# Designing a minibinder for an archaeal thioredoxin

The target is an archaeal thioredoxin, a member of a family of small redox proteins.

Target sequence: MELKFFESPTCPDCPAAKKNVKEILAKFKLLEKLKFFDISTDDGRIESLNCMVMGSPTLVVDEEVITKDILLDAKKLENELKGRIN

Its site combines helical residues D42, R45, I46, L49 and N50 with loop residues I39, S40, T41, M52, V53, M54 and E63. Our 94-residue minibinder faces it with helices 2 and 3.

Starting design: SSLAEKMKEASRKIRETIELLEELVEELEEALEKASKENRDAIEKAIKRVKKKMKRALELLEEGKDPEGFKILVLLQKVLVRTVEEVREIIAAN

Here is the predicted structure of the unmutated complex.
Amino acid sequence: MELKFFESPTCPDCPAAKKNVKEILAKFKLLEKLKFFDISTDDGRIESLNCMVMGSPTLVVDEEVITKDILLDAKKLENELKGRIN
Amino acid sequence: SSLAEKMKEASRKIRETIELLEELVEELEEALEKASKENRDAIEKAIKRVKKKMKRALELLEEGKDPEGFKILVLLQKVLVRTVEEVREIIAAN
Repeated sequence: MELKFFESPTCPDCPAAKKNVKEILAKFKLLEKLKFFDISTDDGRIESLNCMVMGSPTLVVDEEVITKDILLDAKKLENELKGRIN
Repeated sequence: SSLAEKMKEASRKIRETIELLEELVEELEEALEKASKENRDAIEKAIKRVKKKMKRALELLEEGKDPEGFKILVLLQKVLVRTVEEVREIIAAN
């Protein structure tokens, strides 16, 4: 299972989204599998383009993209991740 | 050369690579017809991913007109070249 979080230094919603993702993945014992990509860097942008992700905050679970609206709602995010883990 | 000239050259390289990927997708589709039941799903997923990348690349070519757009096009070309290499490996395995 691949878990990739895309962020940038100027992203106003990234701190809240990152907190939600970290807390929920820790709950599922998956936090150590989470990789972080800063899309303001070349390497981070390359990975975002490879995953067809343009903005932040974004979480990619294997090949599926979870967008900002879900990431900022901890209840929706937990439900979304439950369905993918099982 | 000017930024505009650099962007034109980057766009040209991207379009050439997209044309190559279109040819490789046709080869992937042929490989799918010959594929074992076990390999069909992986090949179908690869075709879908490559087609989505090509479509997204074309959209970025239409959008990229500011200075940050040039850098994105350079990085996009690297991603597309890597995708060509990955597709060629899949074709060679089948």

All structures and binding effects here are computed, not measured, and may be mistaken. Each trial edits the working design, the best so far, and is compared with it.

## Trial 1

Q: Would the K52->P/L60->F/K78->E variant outcompete the working design for the target?

A: No, it is predicted to lose badly, and no reliable pose emerges. In helix 2, binder K52 and L60 originally rest on target M52 and M54; in helix 3, K78 grazes target I46. Proline disrupts helices, making it a suspect, but the edits cannot be separated.

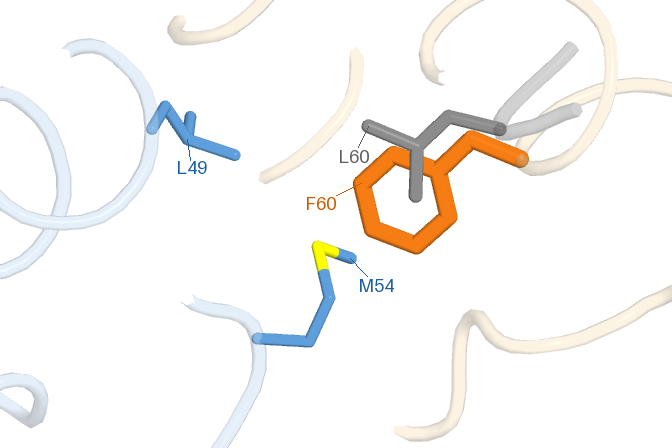
L60->F near target L49 and M54, with the old side chain gray, the new one orange and target residues blue. Here and below, any dashes link polar atoms that lie close in one sampled model; some don't hold up in repeat predictions, and the text doesn't count them.

## Trial 2

Q: Can I order R49->Y/K53->L without worrying about losing binding?

A: No, predicted binding drops, and the binder's placement becomes uncertain. Both edits remove positive charges from helix 2. Tyrosine cannot reproduce binder R49's salt bridge to target E63, and leucine cannot supply K53's hydrogen bond to target N50. Either loss could matter.

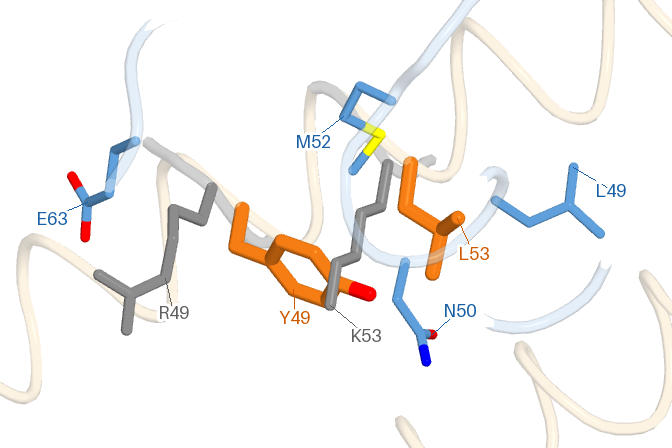
K53->L and R49->Y near target L49, N50, M52 and E63.

## Trial 3

Q: Is K53->R bad news for binding?

A: Yes, the prediction is much worse, with no trustworthy pose. Binder K53 lies against target N50 and M52 while hydrogen bonding to N50. Arginine keeps the charge, so the likely trouble is the size or bonding geometry of its broader tip.

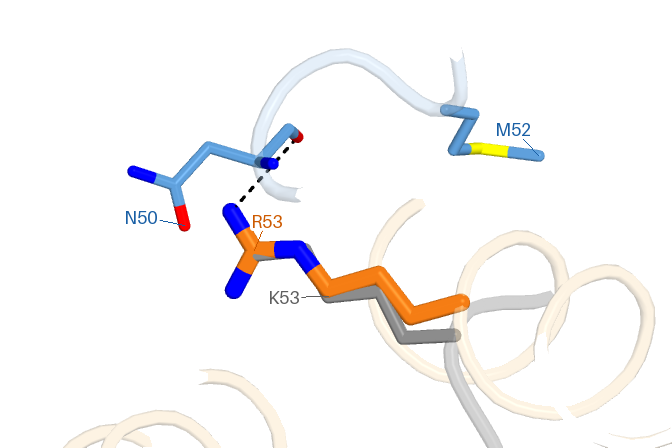
K53->R beside target N50 and M52.

## Trial 4

Q: How would you describe the impact of R49->Y/V79->I on binding?

A: Strongly negative, the prediction says, and the complex has no clear arrangement. Binder R49 again gives up its pairing with target E63. V79, in helix 3, nestles against target I46, L49 and N50, where an extra carbon might crowd it, though this pair cannot establish that.

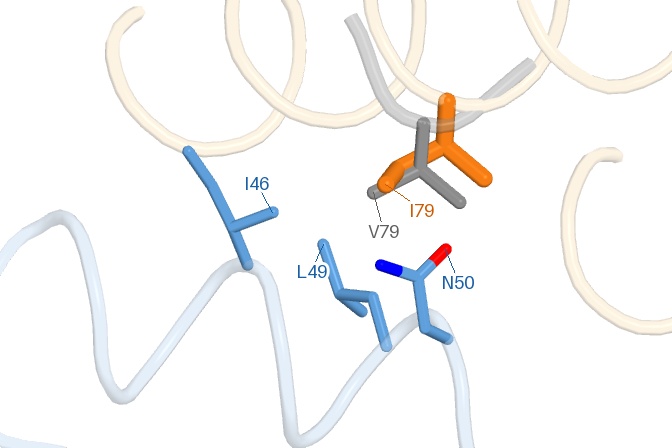
V79->I against target I46, L49 and N50.

## Trial 5

Q: Would R49->P/L75->F beat the working design?

A: No, it is expected to fall far behind, with no dependable docking. Proline removes binder R49's salt bridge and may kink helix 2. Phenylalanine puts a rigid ring where L75, in helix 3, fits against target D42, R45 and I46. Either could be responsible.

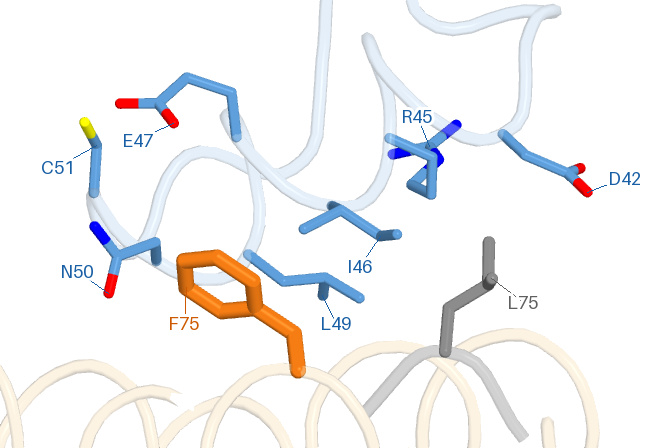
L75->F, laid onto the earlier design's pose, near target D42, R45, I46, L49 and N50.

## Trial 6

Q: Can I order K78->L and expect to keep binding?

A: No, computed binding weakens. Like the lysine, binder L78 only brushes target I46, while L75 loses contact with target D42. The added hydrophobicity apparently buys no useful packing.

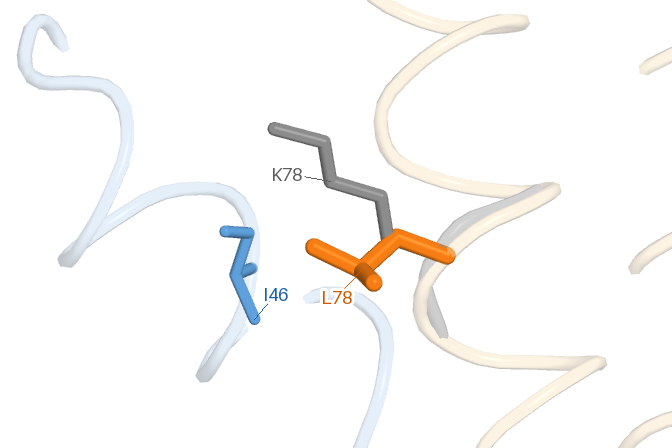
K78->L beside target I46.

## Trial 7

Q: May I ask whether K52->R/K71->R is bad news for binding?

A: No, it is predicted to be good news. Binder R52 keeps the lysine's contact with target M52 and adds a salt bridge to target E63. In helix 3, R71 retains the bridge to target D42 and gains hydrogen bonds to the backbone of target S40 and T41, despite nearing the positive target R45. Arginine's reach and multiple donors plausibly help at either position. Both edits enter the working design.

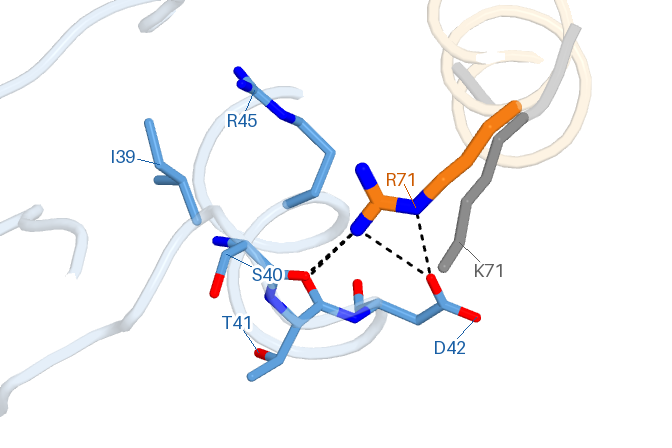
K71->R near target I39, S40, T41, D42 and R45.

## Trial 8

Q: What impact does K53->Q/R71->K have?

A: A large negative one is predicted, and the pose is unresolved. Glutamine is shorter than binder K53 and uncharged, so it may fit target N50 and M52 poorly. Lysine at binder position 71 restores a residue that lacked arginine's backbone hydrogen bonds. Their shares of the loss are unknown.

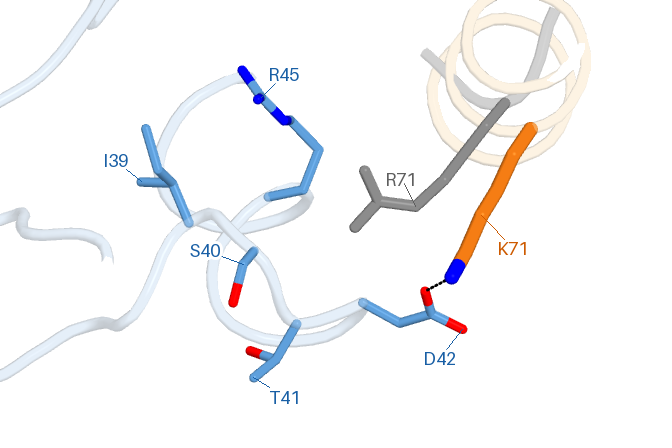
R71->K near target I39, S40, T41, D42 and R45.

## Trial 9

Q: Would the L75->A variant outcompete the working design?

A: No, it is predicted to lose by a wide margin. Binder L75 spans target D42, R45 and I46, whereas alanine reaches only I46. This lone edit suggests that leucine's bulk fills an important space against the target helix.

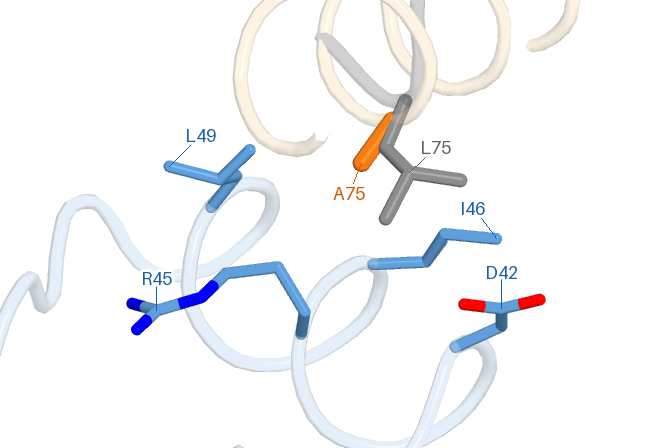
L75->A facing target D42, R45, I46 and L49.

## Trial 10

Q: Is R56->E/L60->I/R71->I safe to order?

A: No, modelled binding falls sharply, leaving no credible pose. Binder position 56, which skims target M52, reverses charge, and position 60 changes shape beside target M54. Isoleucine at binder position 71 can form neither the bridge to target D42 nor the side-chain hydrogen bonds to the loop, a plausible but unisolated cause.

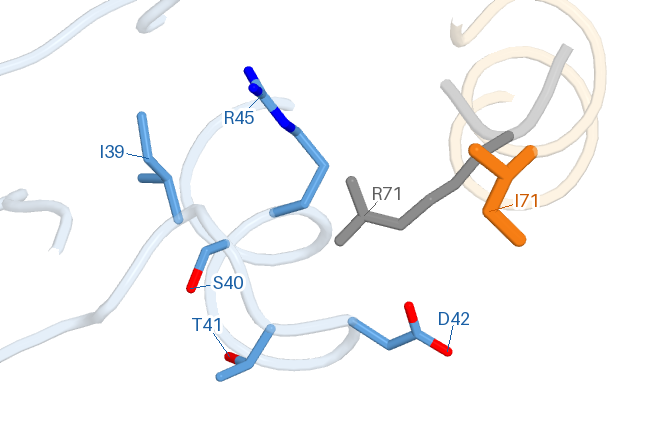
R71->I near target I39, S40, T41, D42 and R45.

## Trial 11

Q: Does I72->Q/L76->I/R82->E spell bad news for binding?

A: Yes, very bad news in the prediction. In helix 3, binder Q72 gains a hydrogen bond to target R45 and I76 settles against target L49, while E82 loses arginine's faint contacts with target I46 and E47. Meanwhile, binder R52 loses its bridge to target E63, and L60 its packing on target M54. Local gains seem to come at helix 2's expense.

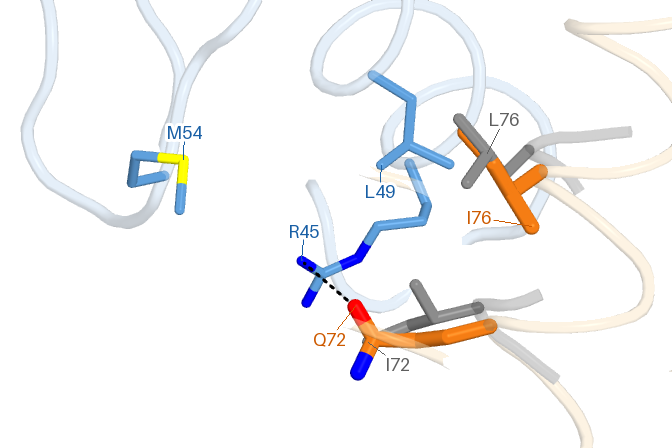
I72->Q and L76->I near target R45, L49 and M54.

## Trial 12

Q: How would you describe the effect of R49->Q/L60->A/L75->V?

A: Severely negative, as computed, with no convincing placement. Binder position 49 loses the charge that pairs with target E63, position 60 shrinks beside target M54, and position 75 shortens against the target helix. Several supports probably weaken together.

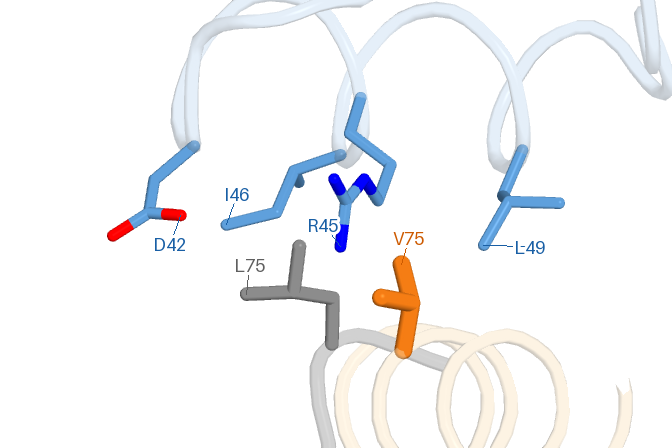
L75->V facing target D42, R45, I46 and L49.

## Trial 13

Q: Would K78->I outcompete the working design?

A: Yes, it is predicted to win. Binder K78 has no lasting target contact here, but isoleucine packs against target I46. Leucine only grazed that residue, so branching near the backbone may position the hydrophobic bulk better, although leucine was tried in an earlier background. I78 is carried forward.

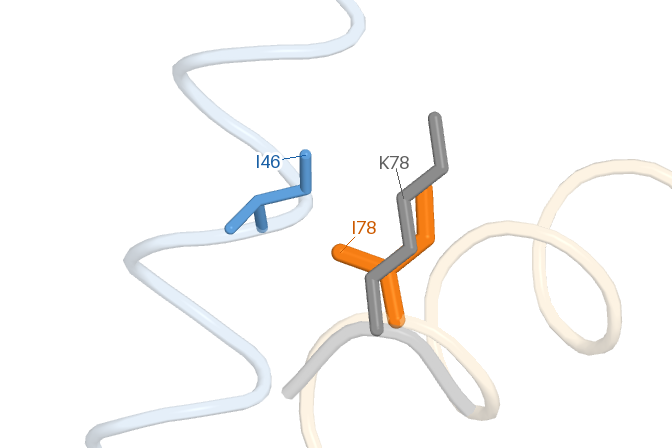
K78->I beside target I46.

## Trial 14

Q: Can I order M7->L/K45->R/R56->F without worrying about losing binding?

A: Yes, binding is expected to improve. Binder positions 7, in helix 1, and 45, in helix 2, have no steady target contact before or after. Binder R56 merely grazes target M52 and M54, while phenylalanine covers both, plus target L49. A ring suits this hydrophobic patch and is the likeliest explanation, though it is not tested alone. All three edits are kept.

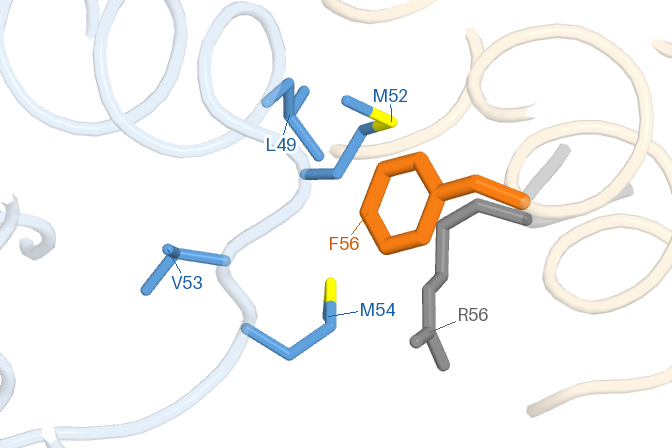
R56->F against target L49, M52, V53 and M54.

## Trial 15

Q: Would you call L60->V/I78->V bad news?

A: No, it is predicted to be neither good nor bad. Binder V60 still contacts target M54, but V78 hardly reaches target I46. Elsewhere, binder I72 gains packing on target R45, and K53 loses packing on target N50. These shifts may cancel. The working design stays as it is.

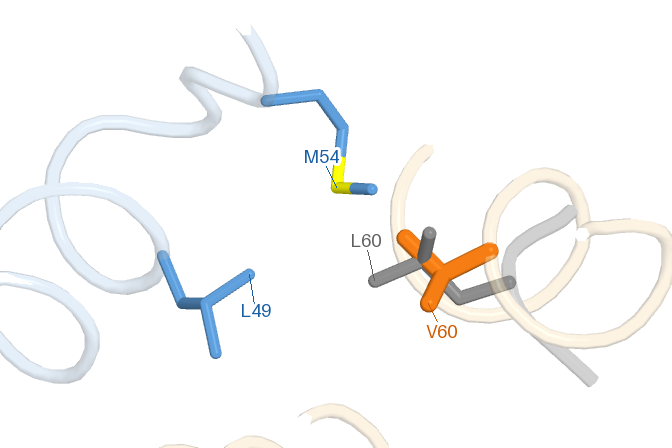
L60->V near target L49 and M54.

## Trial 16

Q: What is the impact of R49->V on binding?

A: Negligible, according to the prediction. By now binder R49 only brushes target M52 and E63, as does valine. Binder R52 also loses its bridge to E63, at no evident cost, which suggests that this pairing is dispensable here. The working design keeps R49.

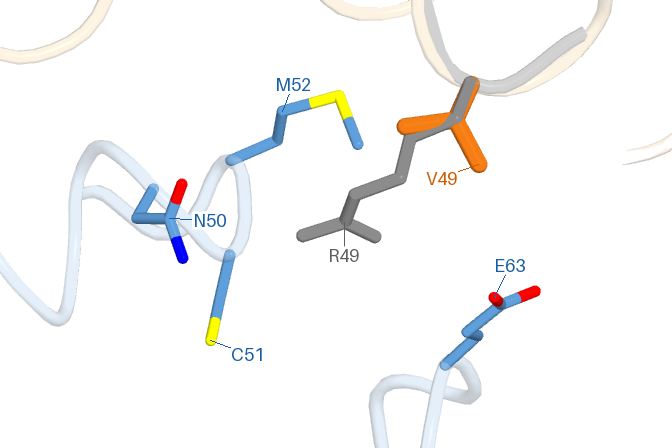
R49->V near target N50, C51, M52 and E63.

## Trial 17

Q: Would the F56->M/L75->V variant outcompete the working design?

A: No, it is predicted to trail far behind. Binder M56 touches the same target residues as the ring. V75 keeps target R45 and I46 but trades D42 for L49. Binder L60 also gains target L49, while R52's salt bridge disappears. These contacts hardly explain so large a drop, though it agrees with the earlier cost of shrinking L75.

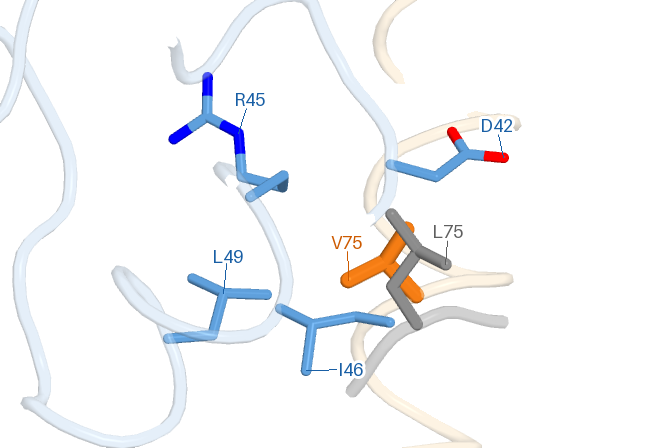
L75->V facing target D42, R45, I46 and L49.

## Trial 18

Q: Can I order R49->M/F56->L/R71->K without risking binding?

A: No, binding is expected to drop. Binder M49 loses a faint contact with target E63, and R52 loses its bridge there. L56 holds target M52 and M54 but misses L49. K71 keeps the bridge to target D42 but forfeits the backbone hydrogen bonds to target I39, S40 and T41. Since R49->V was tolerated, the edits at 56 and 71 are the stronger suspects.

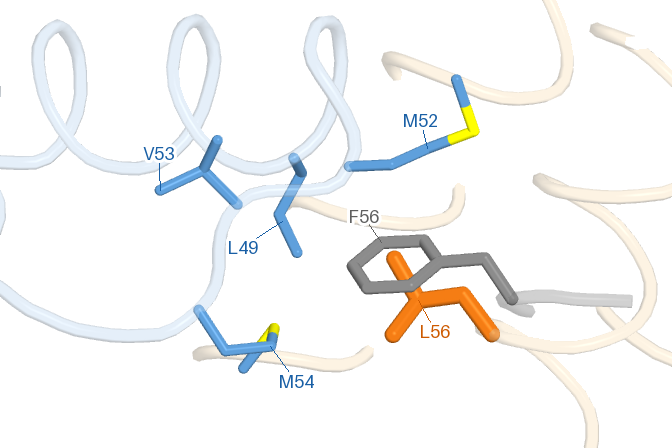
F56->L against target L49, M52, V53 and M54.

## What this target wants

The overall best design comes from trial 14. It carries M7->L/K45->R/K52->R/R56->F/K71->R/K78->I and is predicted to bind far better than the start, with a confidently modelled interface.

Final design: SSLAEKLKEASRKIRETIELLEELVEELEEALEKASKENRDAIERAIKRVKRKMKFALELLEEGKDPEGFRILVLLQIVLVRTVEEVREIIAAN

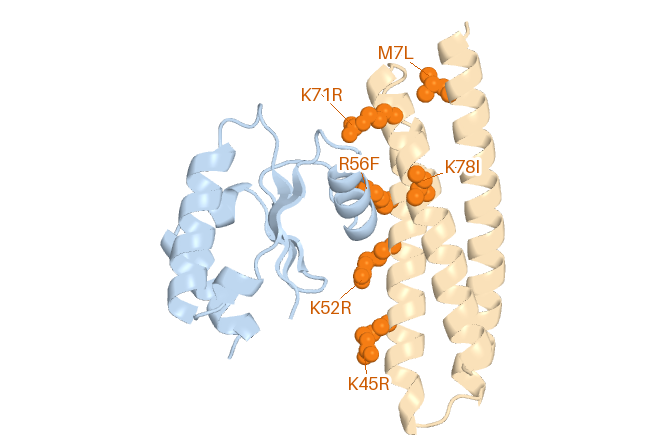
The final complex, with the target pale blue, the binder pale orange and side chains that differ from the start as orange spheres.

The predictions favor hydrophobic side chains of particular shapes. On binder helix 3, L75 covers target D42, R45 and I46, and I78 adds packing on I46, supported by V79 on I46, L49 and N50, and I72 on L49. On helix 2, the ring of F56 spans target L49, M52 and M54, while L60 rests on M54.

Around these, they favor well-placed polar groups: binder K53 for target N50, and R71 for target D42 and the neighboring loop backbone. Binder R52 packs on target M52 and reaches E63, though that bridge appears optional. Late in the run, binder position 49 tolerates valine, as do 60 and 78 together.

The predictions argue most directly against arginine at binder position 53, alanine at 75 and leucine at 78. Combined edits also caution against any other replacement of K53 or L75, giving up F56 or R71, and putting proline into helix 2.